A row of acidic side chains along a helix is an awkward thing to bind. Each carboxylate is comfortable in water, and a binder that covers one has to offer something in return. The site in this run, on a YdeI/OmpD-associated family protein from Streptomyces anulatus, mixed such acids with arginines and small greasy patches, spread over two largely helical stretches. The binder was a nanobody of 115 residues.

The target sequence: MRPVGIAVFEARDRDREEKPVWEFDAAQLARFQAEPRAWEWFSGQAPSYRKSAIHYVISAKRDETRERRLDQLIADSLEGVRLKQFRRPGT

The starting nanobody: QVQLVESGGALVQPGGSLRLSCAASGFLGDIILMRWYRQAPGKEREWVAGMIIRLGHASYEDSVKGRFTISRDDARNTVYLQMNSLKPEDTAVYYCNVLSDHQYWGQGTQVTVSS

Modelled complex:
Amino acid sequence: MRPVGIAVFEARDRDREEKPVWEFDAAQLARFQAEPRAWEWFSGQAPSYRKSAIHYVISAKRDETRERRLDQLIADSLEGVRLKQFRRPGT
Amino acid sequence: QVQLVESGGALVQPGGSLRLSCAASGFLGDIILMRWYRQAPGKEREWVAGMIIRLGHASYEDSVKGRFTISRDDARNTVYLQMNSLKPEDTAVYYCNVLSDHQYWGQGTQVTVSS
């Protein structure tokens, strides 16, 4: 079975150097999925929110900070709310 | 080596209270999650409550919210489940579960709520 999307992977996306790929690594994904209720809620959110939340987690430079941010995202997702910085105050 | 020891299960009357303990020892890596599950006769094991240890964040299954409280004692690596306003439907074997490098289960403690 071939990896999905490889066939259209024409180094062409290199020409759009400013479009980062924001994905959890395997360990981060496994950790989030260890709380399946949180993962289900998060996966149902709008793509724009999911990308912003992923970026918030993966952009941290220190391992400890990334782990804390992931736990924060999981905790909020368990409560069915978005990360605080992505909520509209008073609205 | 790795040990999870649950305690506190008992027979109580409806409306009563119990406190369960789960003491964790022998772990080489960080403990990430400590959780409580339960299994009633003839039913699948179900999640009840959990704590993300780094944050101290507690979460609960809807049917126990407001009645059960999870807490921890960091000095003893122990998590508690305070169960108030117990109902017959809370009758089950309660299991401690820990996520660290792997997922670990205790042997369970019996809670029976009956007149």

Numbering runs sequentially along each chain and follows no antibody scheme. All structures and outcomes here were computed, not measured, with changes in binding reflecting how a prediction rated each variant's interface.

At the start, the binder's CDR1 loop met the first stretch: Ile32 lay against the target's Arg31, Leu33 against its Glu35, and Arg35 hydrogen-bonded to the backbone of its Ala34. The framework residue Trp47 rested on the target's Arg37. CDR2 covered the second stretch, with Ile52 on the target's Asp71, Ile74 and Ala75, Leu55 on Asp71, and His57 on Ala75 and Glu79. The binder's Arg54 formed salt bridges with the target's Glu67 and Asp71, while sitting near the like charge of its Arg31. Each round altered the best design so far, the baseline.

Round 1 made L33Y and L55I, and the binder's predicted hold on the target was stronger. Where Leu33 had met only the target's Glu35, tyrosine also covered Ala34 and hydrogen-bonded to the backbone of Arg31. Ile55 touched the target's Asp71 just as leucine had. A broad ring with a polar tip seemed to suit this mixed surface, though the two changes were not separated. Both entered the baseline.

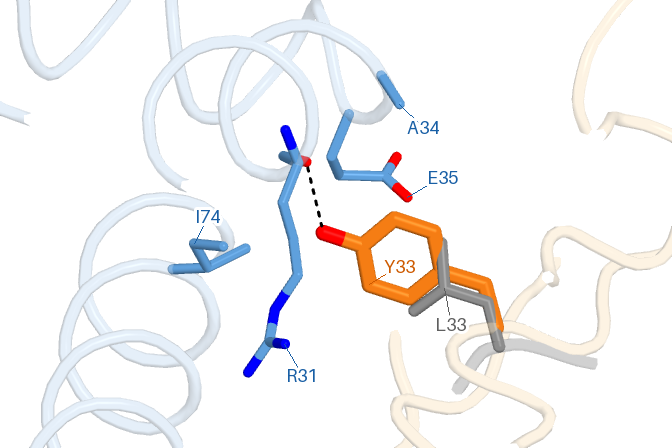
L33Y beside the target's Arg31, Ala34 and Glu35, with the old side chain in gray, the new one in orange and target residues in blue. Throughout, dashed lines are the polar contacts of just the one model drawn; a bond that most other predictions lack is treated as absent in the text.

With Y33L and L99D in round 2, affinity was expected to fall steeply. The binder adopted a different pose, and Leu33 landed on the target's Gln72 and Ala75. In CDR3, Leu99 had rested on the target's Ala34, whereas aspartate paired with its Lys84 and came close to the like-charged Asp76. The new salt bridge came at the price of the original arrangement, and the baseline stood.

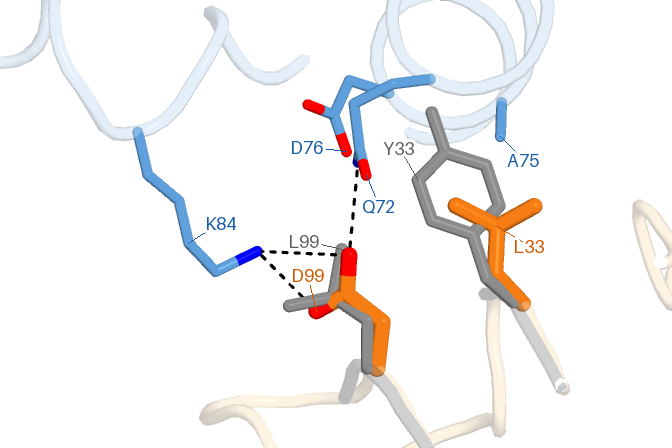
Y33L and L99D near the target's Gln72, Ala75, Asp76 and Lys84, with the old binder laid onto the new pose.

Round 3 tried Y33I and I55L, which made a far poorer predicted binder than the baseline. Ile33 kept contact with the target's Glu35 but lost Ala34 and the backbone hydrogen bond, which a pure hydrocarbon side chain cannot make. Leu55 still met the target's Asp71, so the visible loss was at position 33.

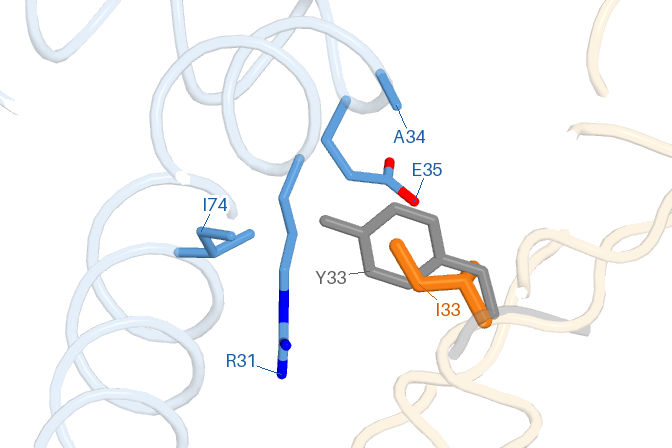
Y33I with the target's Arg31, Ala34 and Glu35.

In round 4, R35Q and L99H sharply lowered predicted binding. The binder's Arg35 had been bonding to the target's Ala34 backbone and, in this baseline, forming a salt bridge with its Glu35, while Leu99 covered Ala34. Removing that charge and making the hydrophobic contact more polar may both have hurt, but the variant could not be placed reliably enough to tell.

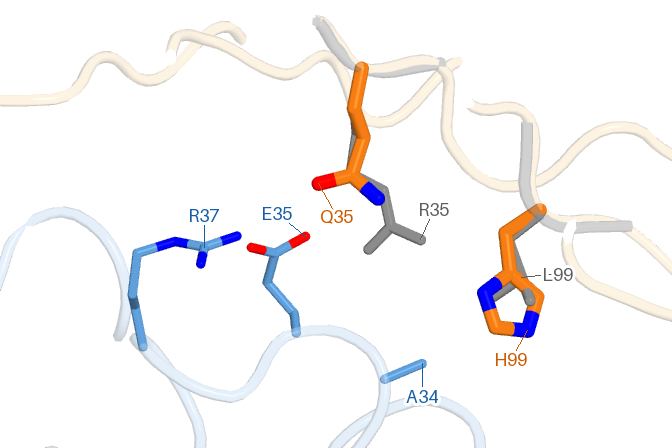
R35Q and L99H laid onto the earlier pose, by the target's Ala34, Glu35 and Arg37.

Modelling I52V and A58R in round 5 suggested much poorer binding. Valine, one carbon shorter than isoleucine, kept the target's Asp71 but no longer reached Ile74 or Ala75, probably leaving that hydrophobic patch underfilled. Arg58 only grazed the target's Glu79, as alanine had, and formed no salt bridge. A new contact between the binder's Ile55 and the target's Gln72 did not make up the difference.

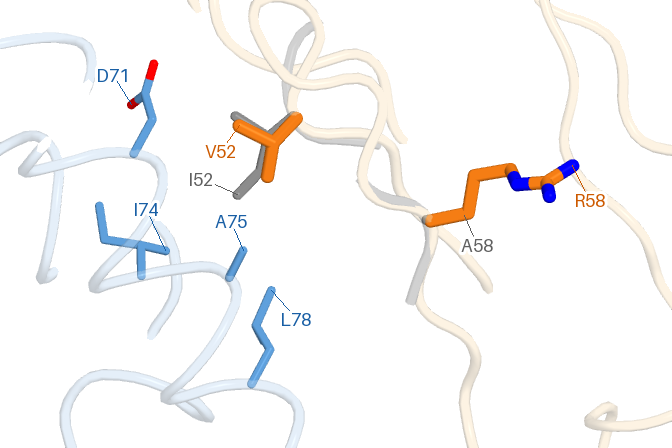
I52V and A58R with the target's Asp71, Ile74, Ala75 and Leu78.

Round 6 combined D30S and Y33L, and the complex was predicted to be far looser than the baseline. Neither aspartate nor serine at binder position 30 had a lasting contact with the target. Leu33 retained only the target's Glu35, giving up Ala34 and the bond to the Arg31 backbone, and the pose shifted. Losing the tyrosine was the likelier cause.

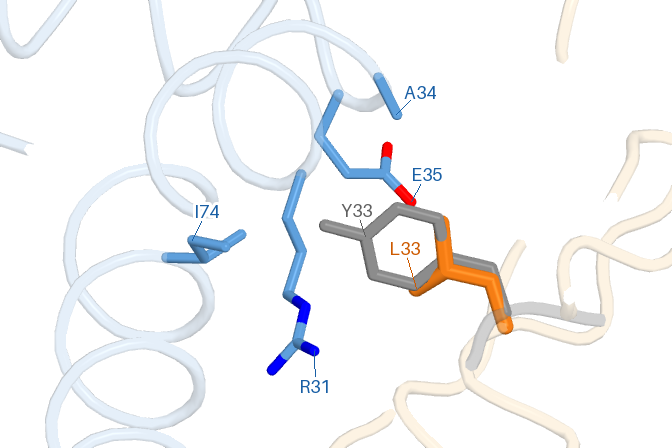
Y33L next to the target's Arg31, Ala34 and Glu35.

In the I32P and Y33L variant of round 7, the computed hold on the target was much weaker. No dependable arrangement emerged to replace Ile32's contact with the target's Arg31 or the tyrosine's hydrogen bond. Proline restricts the backbone and may have distorted CDR1, but Y33L had already appeared in poor variants without it.

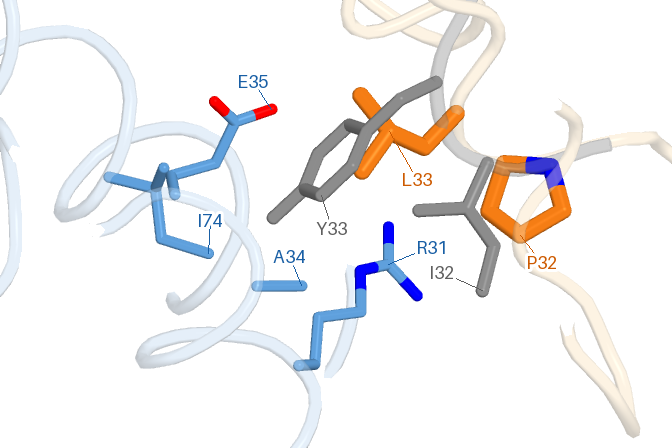
I32P and Y33L with the target's Arg31, Ala34 and Glu35.

With R54V and I55V in round 8, affinity was expected to drop a long way, and the binder's position became uncertain. Valine at 54 could not replace the arginine's salt bridges to the target's Glu67 and Asp71, and the side chain at 55, which had lain on Asp71, was shortened too. The ion pairs were plausibly worth more than any relief from repulsion by the target's Arg31.

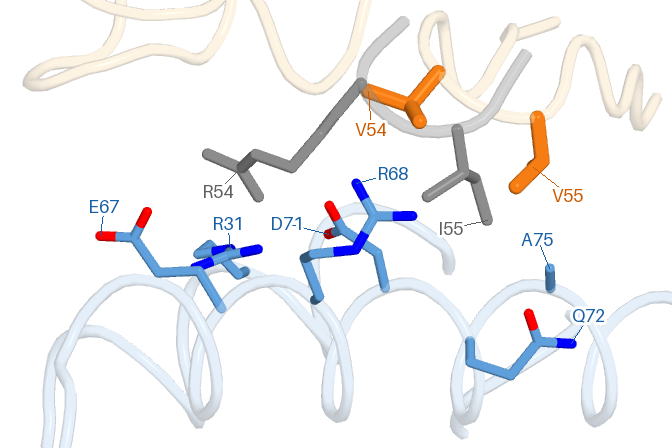
R54V and I55V among the target's Arg31, Glu67, Arg68 and Asp71.

Round 9 brought Y33R and S59H, giving a far poorer predicted binder with no trustworthy placement on the target. The binder's Ser59 had only brushed the target's Leu78 and Glu79. Tyr33 had been bonded to the target's Arg31 backbone, so an arginine there would have brought like charges together, a possible source of the trouble.

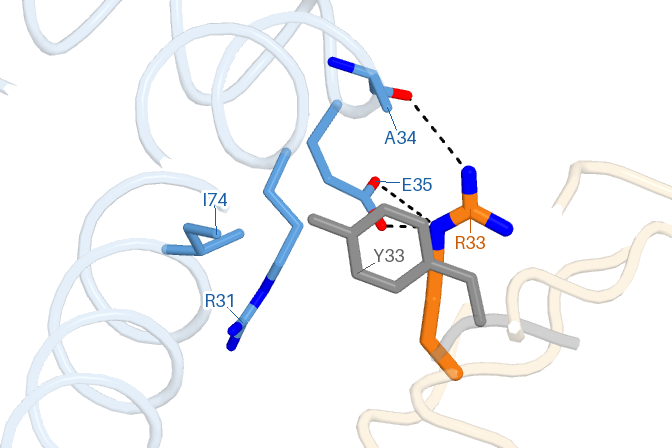
Y33R alongside the target's Arg31, Ala34 and Glu35.

In round 10, I32D and R35M lowered predicted binding, though less drastically. Asp32 kept isoleucine's contact with the target's Arg31 and added a salt bridge to it, and the binder's His57 picked up the target's Leu78. Met35, however, lost both the Ala34 backbone bond and the salt bridge to the target's Glu35, which it now scarcely reached. That loss apparently outweighed the gains, and the round 1 design remained the baseline.

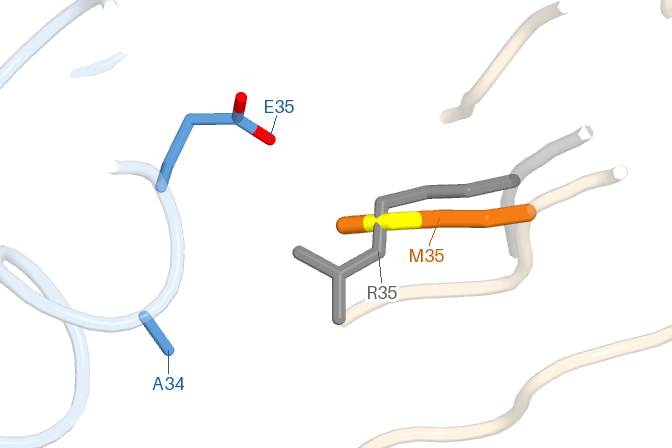
R35M by the target's Ala34 and Glu35.

Modelling I55L and H57Y in round 11 pointed to much poorer binding. Leu55 stayed on the target's Asp71. Tyr57 preserved histidine's contacts with the target's Ala75 and Glu79, including the hydrogen bond to Glu79, and added Leu78. These contacts did not explain the decline.

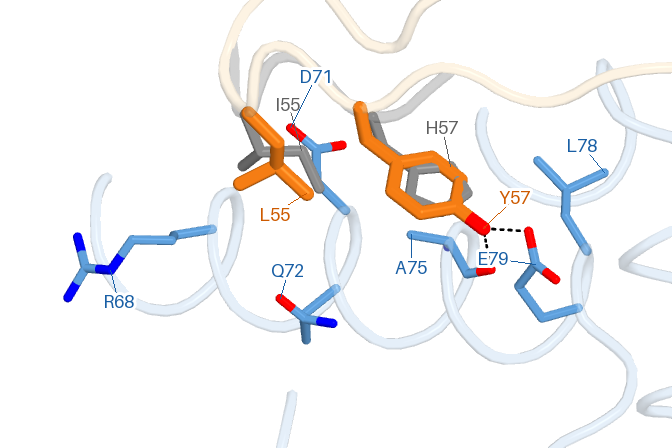
I55L and H57Y along the target's Asp71, Ala75, Leu78 and Glu79.

Round 12 paired I32A with Y33E, and the complex was predicted to bind more tightly than the baseline. The smaller Ala32 still touched the target's Arg31. Glu33 gave up the backbone bond and Ala34 but formed a salt bridge with that arginine, despite sitting near the target's negative Glu35. The binder's Arg54 was also no longer close to Arg31. Better charge matching around that target residue may have helped, and both changes were carried forward.

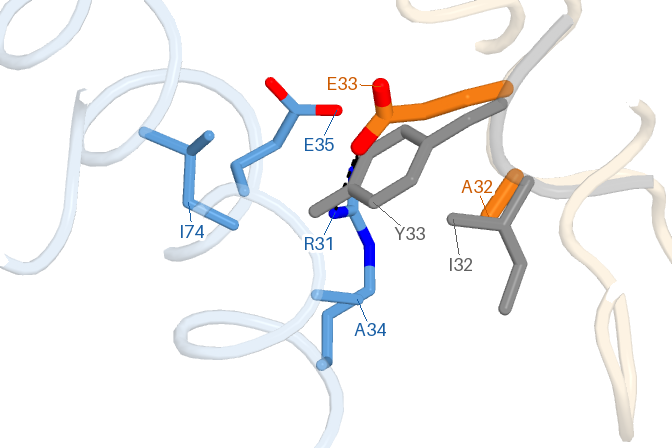
I32A and Y33E with the target's Arg31, Ala34 and Glu35.

In round 13's R35M and S59Y variant, the predicted hold was far weaker, and the model found no convincing way to seat the binder. Methionine could not reproduce Arg35's polar bonds to the target's Ala34 and Glu35. Tyrosine also added bulk where serine had just skimmed the target's Leu78 and Glu79, so either change could have contributed.

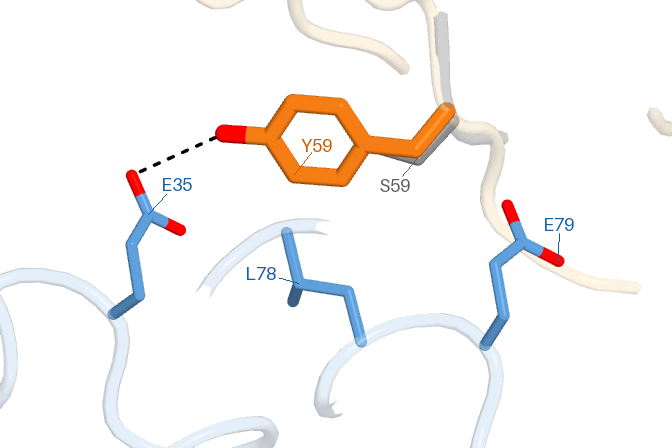
S59Y with the target's Glu35, Leu78 and Glu79.

With A32E and I52L in round 14, affinity was expected to decrease greatly, and again the binding geometry was unresolved. Glu32 replaced a small contact with the target's Arg31 and put a second acid beside the binder's Glu33. Leucine branches differently from isoleucine and may have fitted the target's Asp71, Ile74 and Ala75 less well. The round 12 baseline stayed.

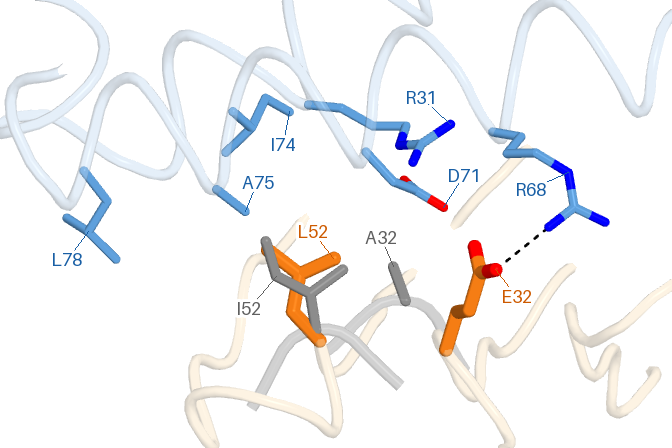
A32E and I52L near the target's Arg31, Asp71, Ile74 and Ala75.

Round 15 made E33Y and L99Y, yielding a better predicted binder than the baseline. Tyr33 traded the salt bridge for the hydrogen bond to the target's Arg31 backbone, lay across Arg31, Ala34 and Glu35, and removed the acid next to Glu35. Tyr99 covered the target's Ala34, where leucine had touched both Ala34 and Arg31. The binder's Ala32 slipped away from Arg31, and its Arg54 was near that charge again. Two rings around the small Ala34 may have made a snugger fit, and both joined the baseline.

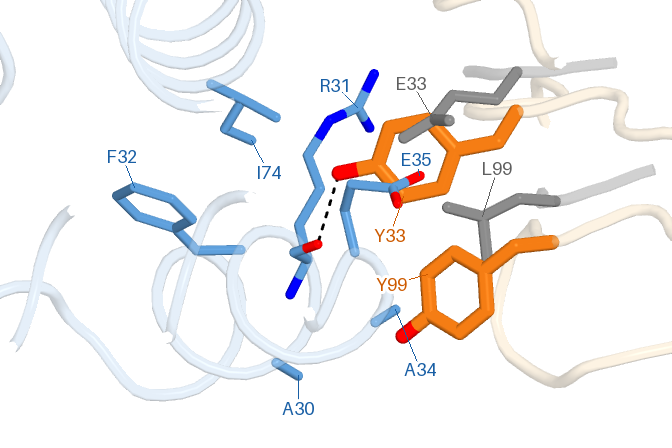
E33Y and L99Y around the target's Arg31, Ala34 and Glu35.

In round 16, Y33K and I52V cut predicted binding severely and left the binder without a reliable position. Lysine replaced the hydrogen-bonding ring with a positive charge near the target's Arg31, while valine shortened the side chain covering its Ile74 and Ala75. Both echoed earlier losses, but their shares could not be separated.

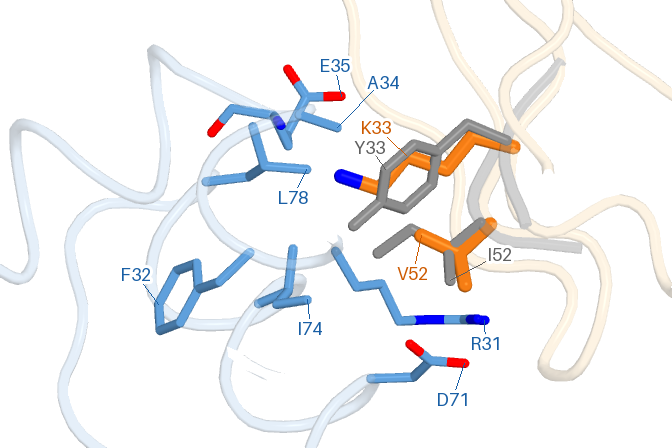
Y33K and I52V laid onto the earlier pose, with the target's Arg31, Glu35, Asp71 and Ile74.

Modelling R35H and Y99W in round 17 suggested essentially unchanged binding. His35 lost arginine's salt bridge and its bond to the target's Ala34 backbone, but hydrogen-bonded to Glu35. Trp99 spread beyond Ala34 to the target's Ala30 and Arg31, and the binder's Ala32 regained Arg31. Either both changes were tolerated or one offset the other. Neither was kept.

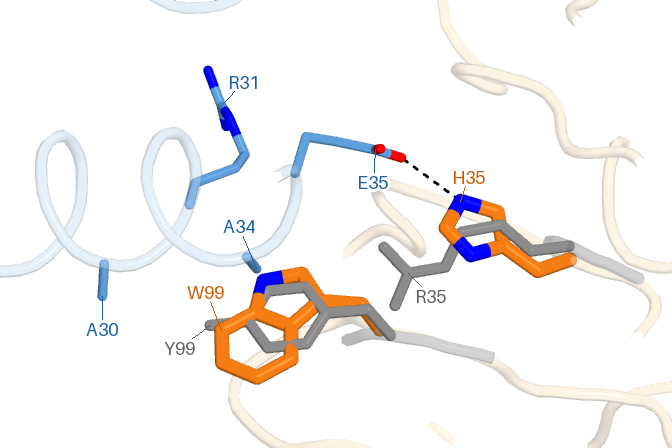
R35H and Y99W with the target's Ala30, Arg31, Ala34 and Glu35.

Round 18 tried A32S and Y33I, and the complex was predicted to bind far less tightly than the baseline. Ser32 touched the target's Arg31 more than alanine had, and the binder's Arg54 was no longer near that like charge. Ile33 still met the target's Arg31 and Glu35 but lost Ala34 and the backbone bond. Mere contact with Arg31 seemed a poor substitute for a polar interaction.

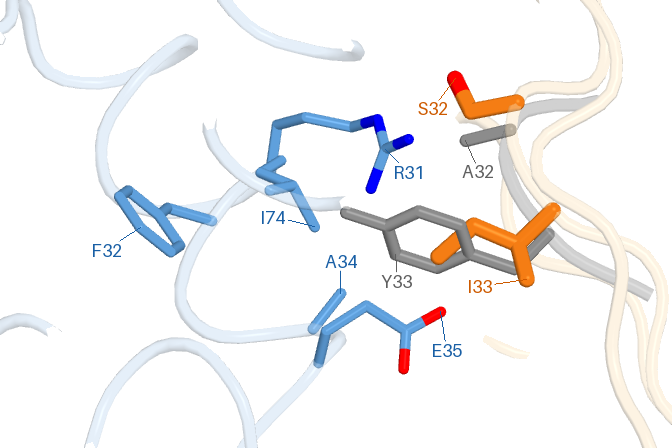
A32S and Y33I beside the target's Arg31, Ala34 and Glu35.

In the A32L and I55T variant of round 19, the computed hold was much weaker. Leu32 made fuller contact with the target's Arg31, Thr55 remained on its Asp71, and the binder's Ser59 settled against its Leu78. Threonine offers less hydrophobic surface than isoleucine, but the contacts gave no clear reason for so large a drop.

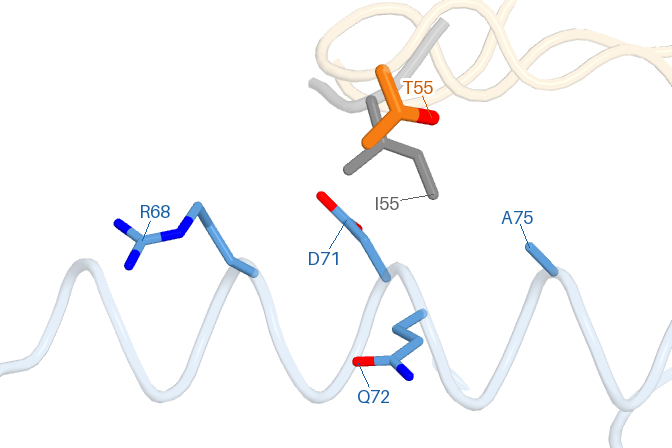
I55T with the target's Arg68, Asp71, Gln72 and Ala75.

The best design overall was the one from round 15, carrying I32A, L33Y, L55I and L99Y. It was predicted to bind far better than the starting nanobody, and its interface was modelled with confidence.

The final sequence: QVQLVESGGALVQPGGSLRLSCAASGFLGDIAYMRWYRQAPGKEREWVAGMIIRIGHASYEDSVKGRFTISRDDARNTVYLQMNSLKPEDTAVYYCNVYSDHQYWGQGTQVTVSS

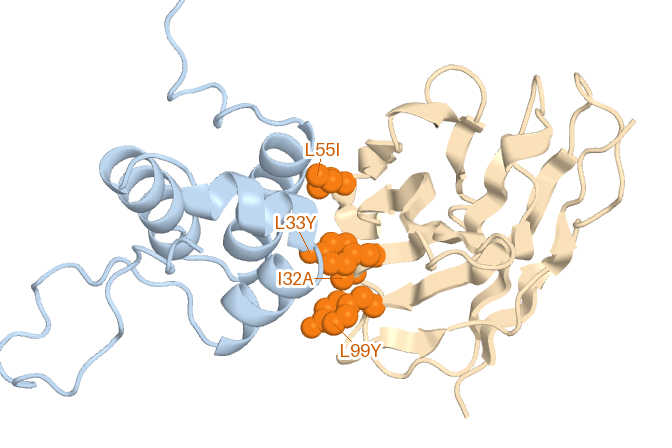
The whole final complex, with the target in pale blue, the binder in pale orange and the side chains that differ from the start as orange spheres.

Because changes always came in pairs, the preferences at individual positions are inferences. On the first stretch of the target, the predictions favored a polar partner for Arg31 at binder position 33, either tyrosine bonding to its backbone or glutamate pairing with its charge. They favored a hydrogen-bond donor at 35 for the target's Glu35, with arginine retained and histidine tolerated alongside Trp99. An aromatic ring at 99 suited the target's Ala34, alanine sufficed at 32, and the framework's Trp47 stayed on the target's Arg37 without being tested.

On the second stretch, the predictions favored keeping the binder's Ile52 over the target's Ile74 and Ala75, Arg54 between its Glu67 and Asp71, Ile55 against Asp71, and His57 bonded to Glu79. They argued against aliphatic or positive side chains at 33, methionine or glutamine at 35, valine or leucine at 52, and loss of the charge at 54. Extra contacts alone were no guarantee: the favored designs covered the small hydrophobic patches while keeping polar partners for the charged residues around them.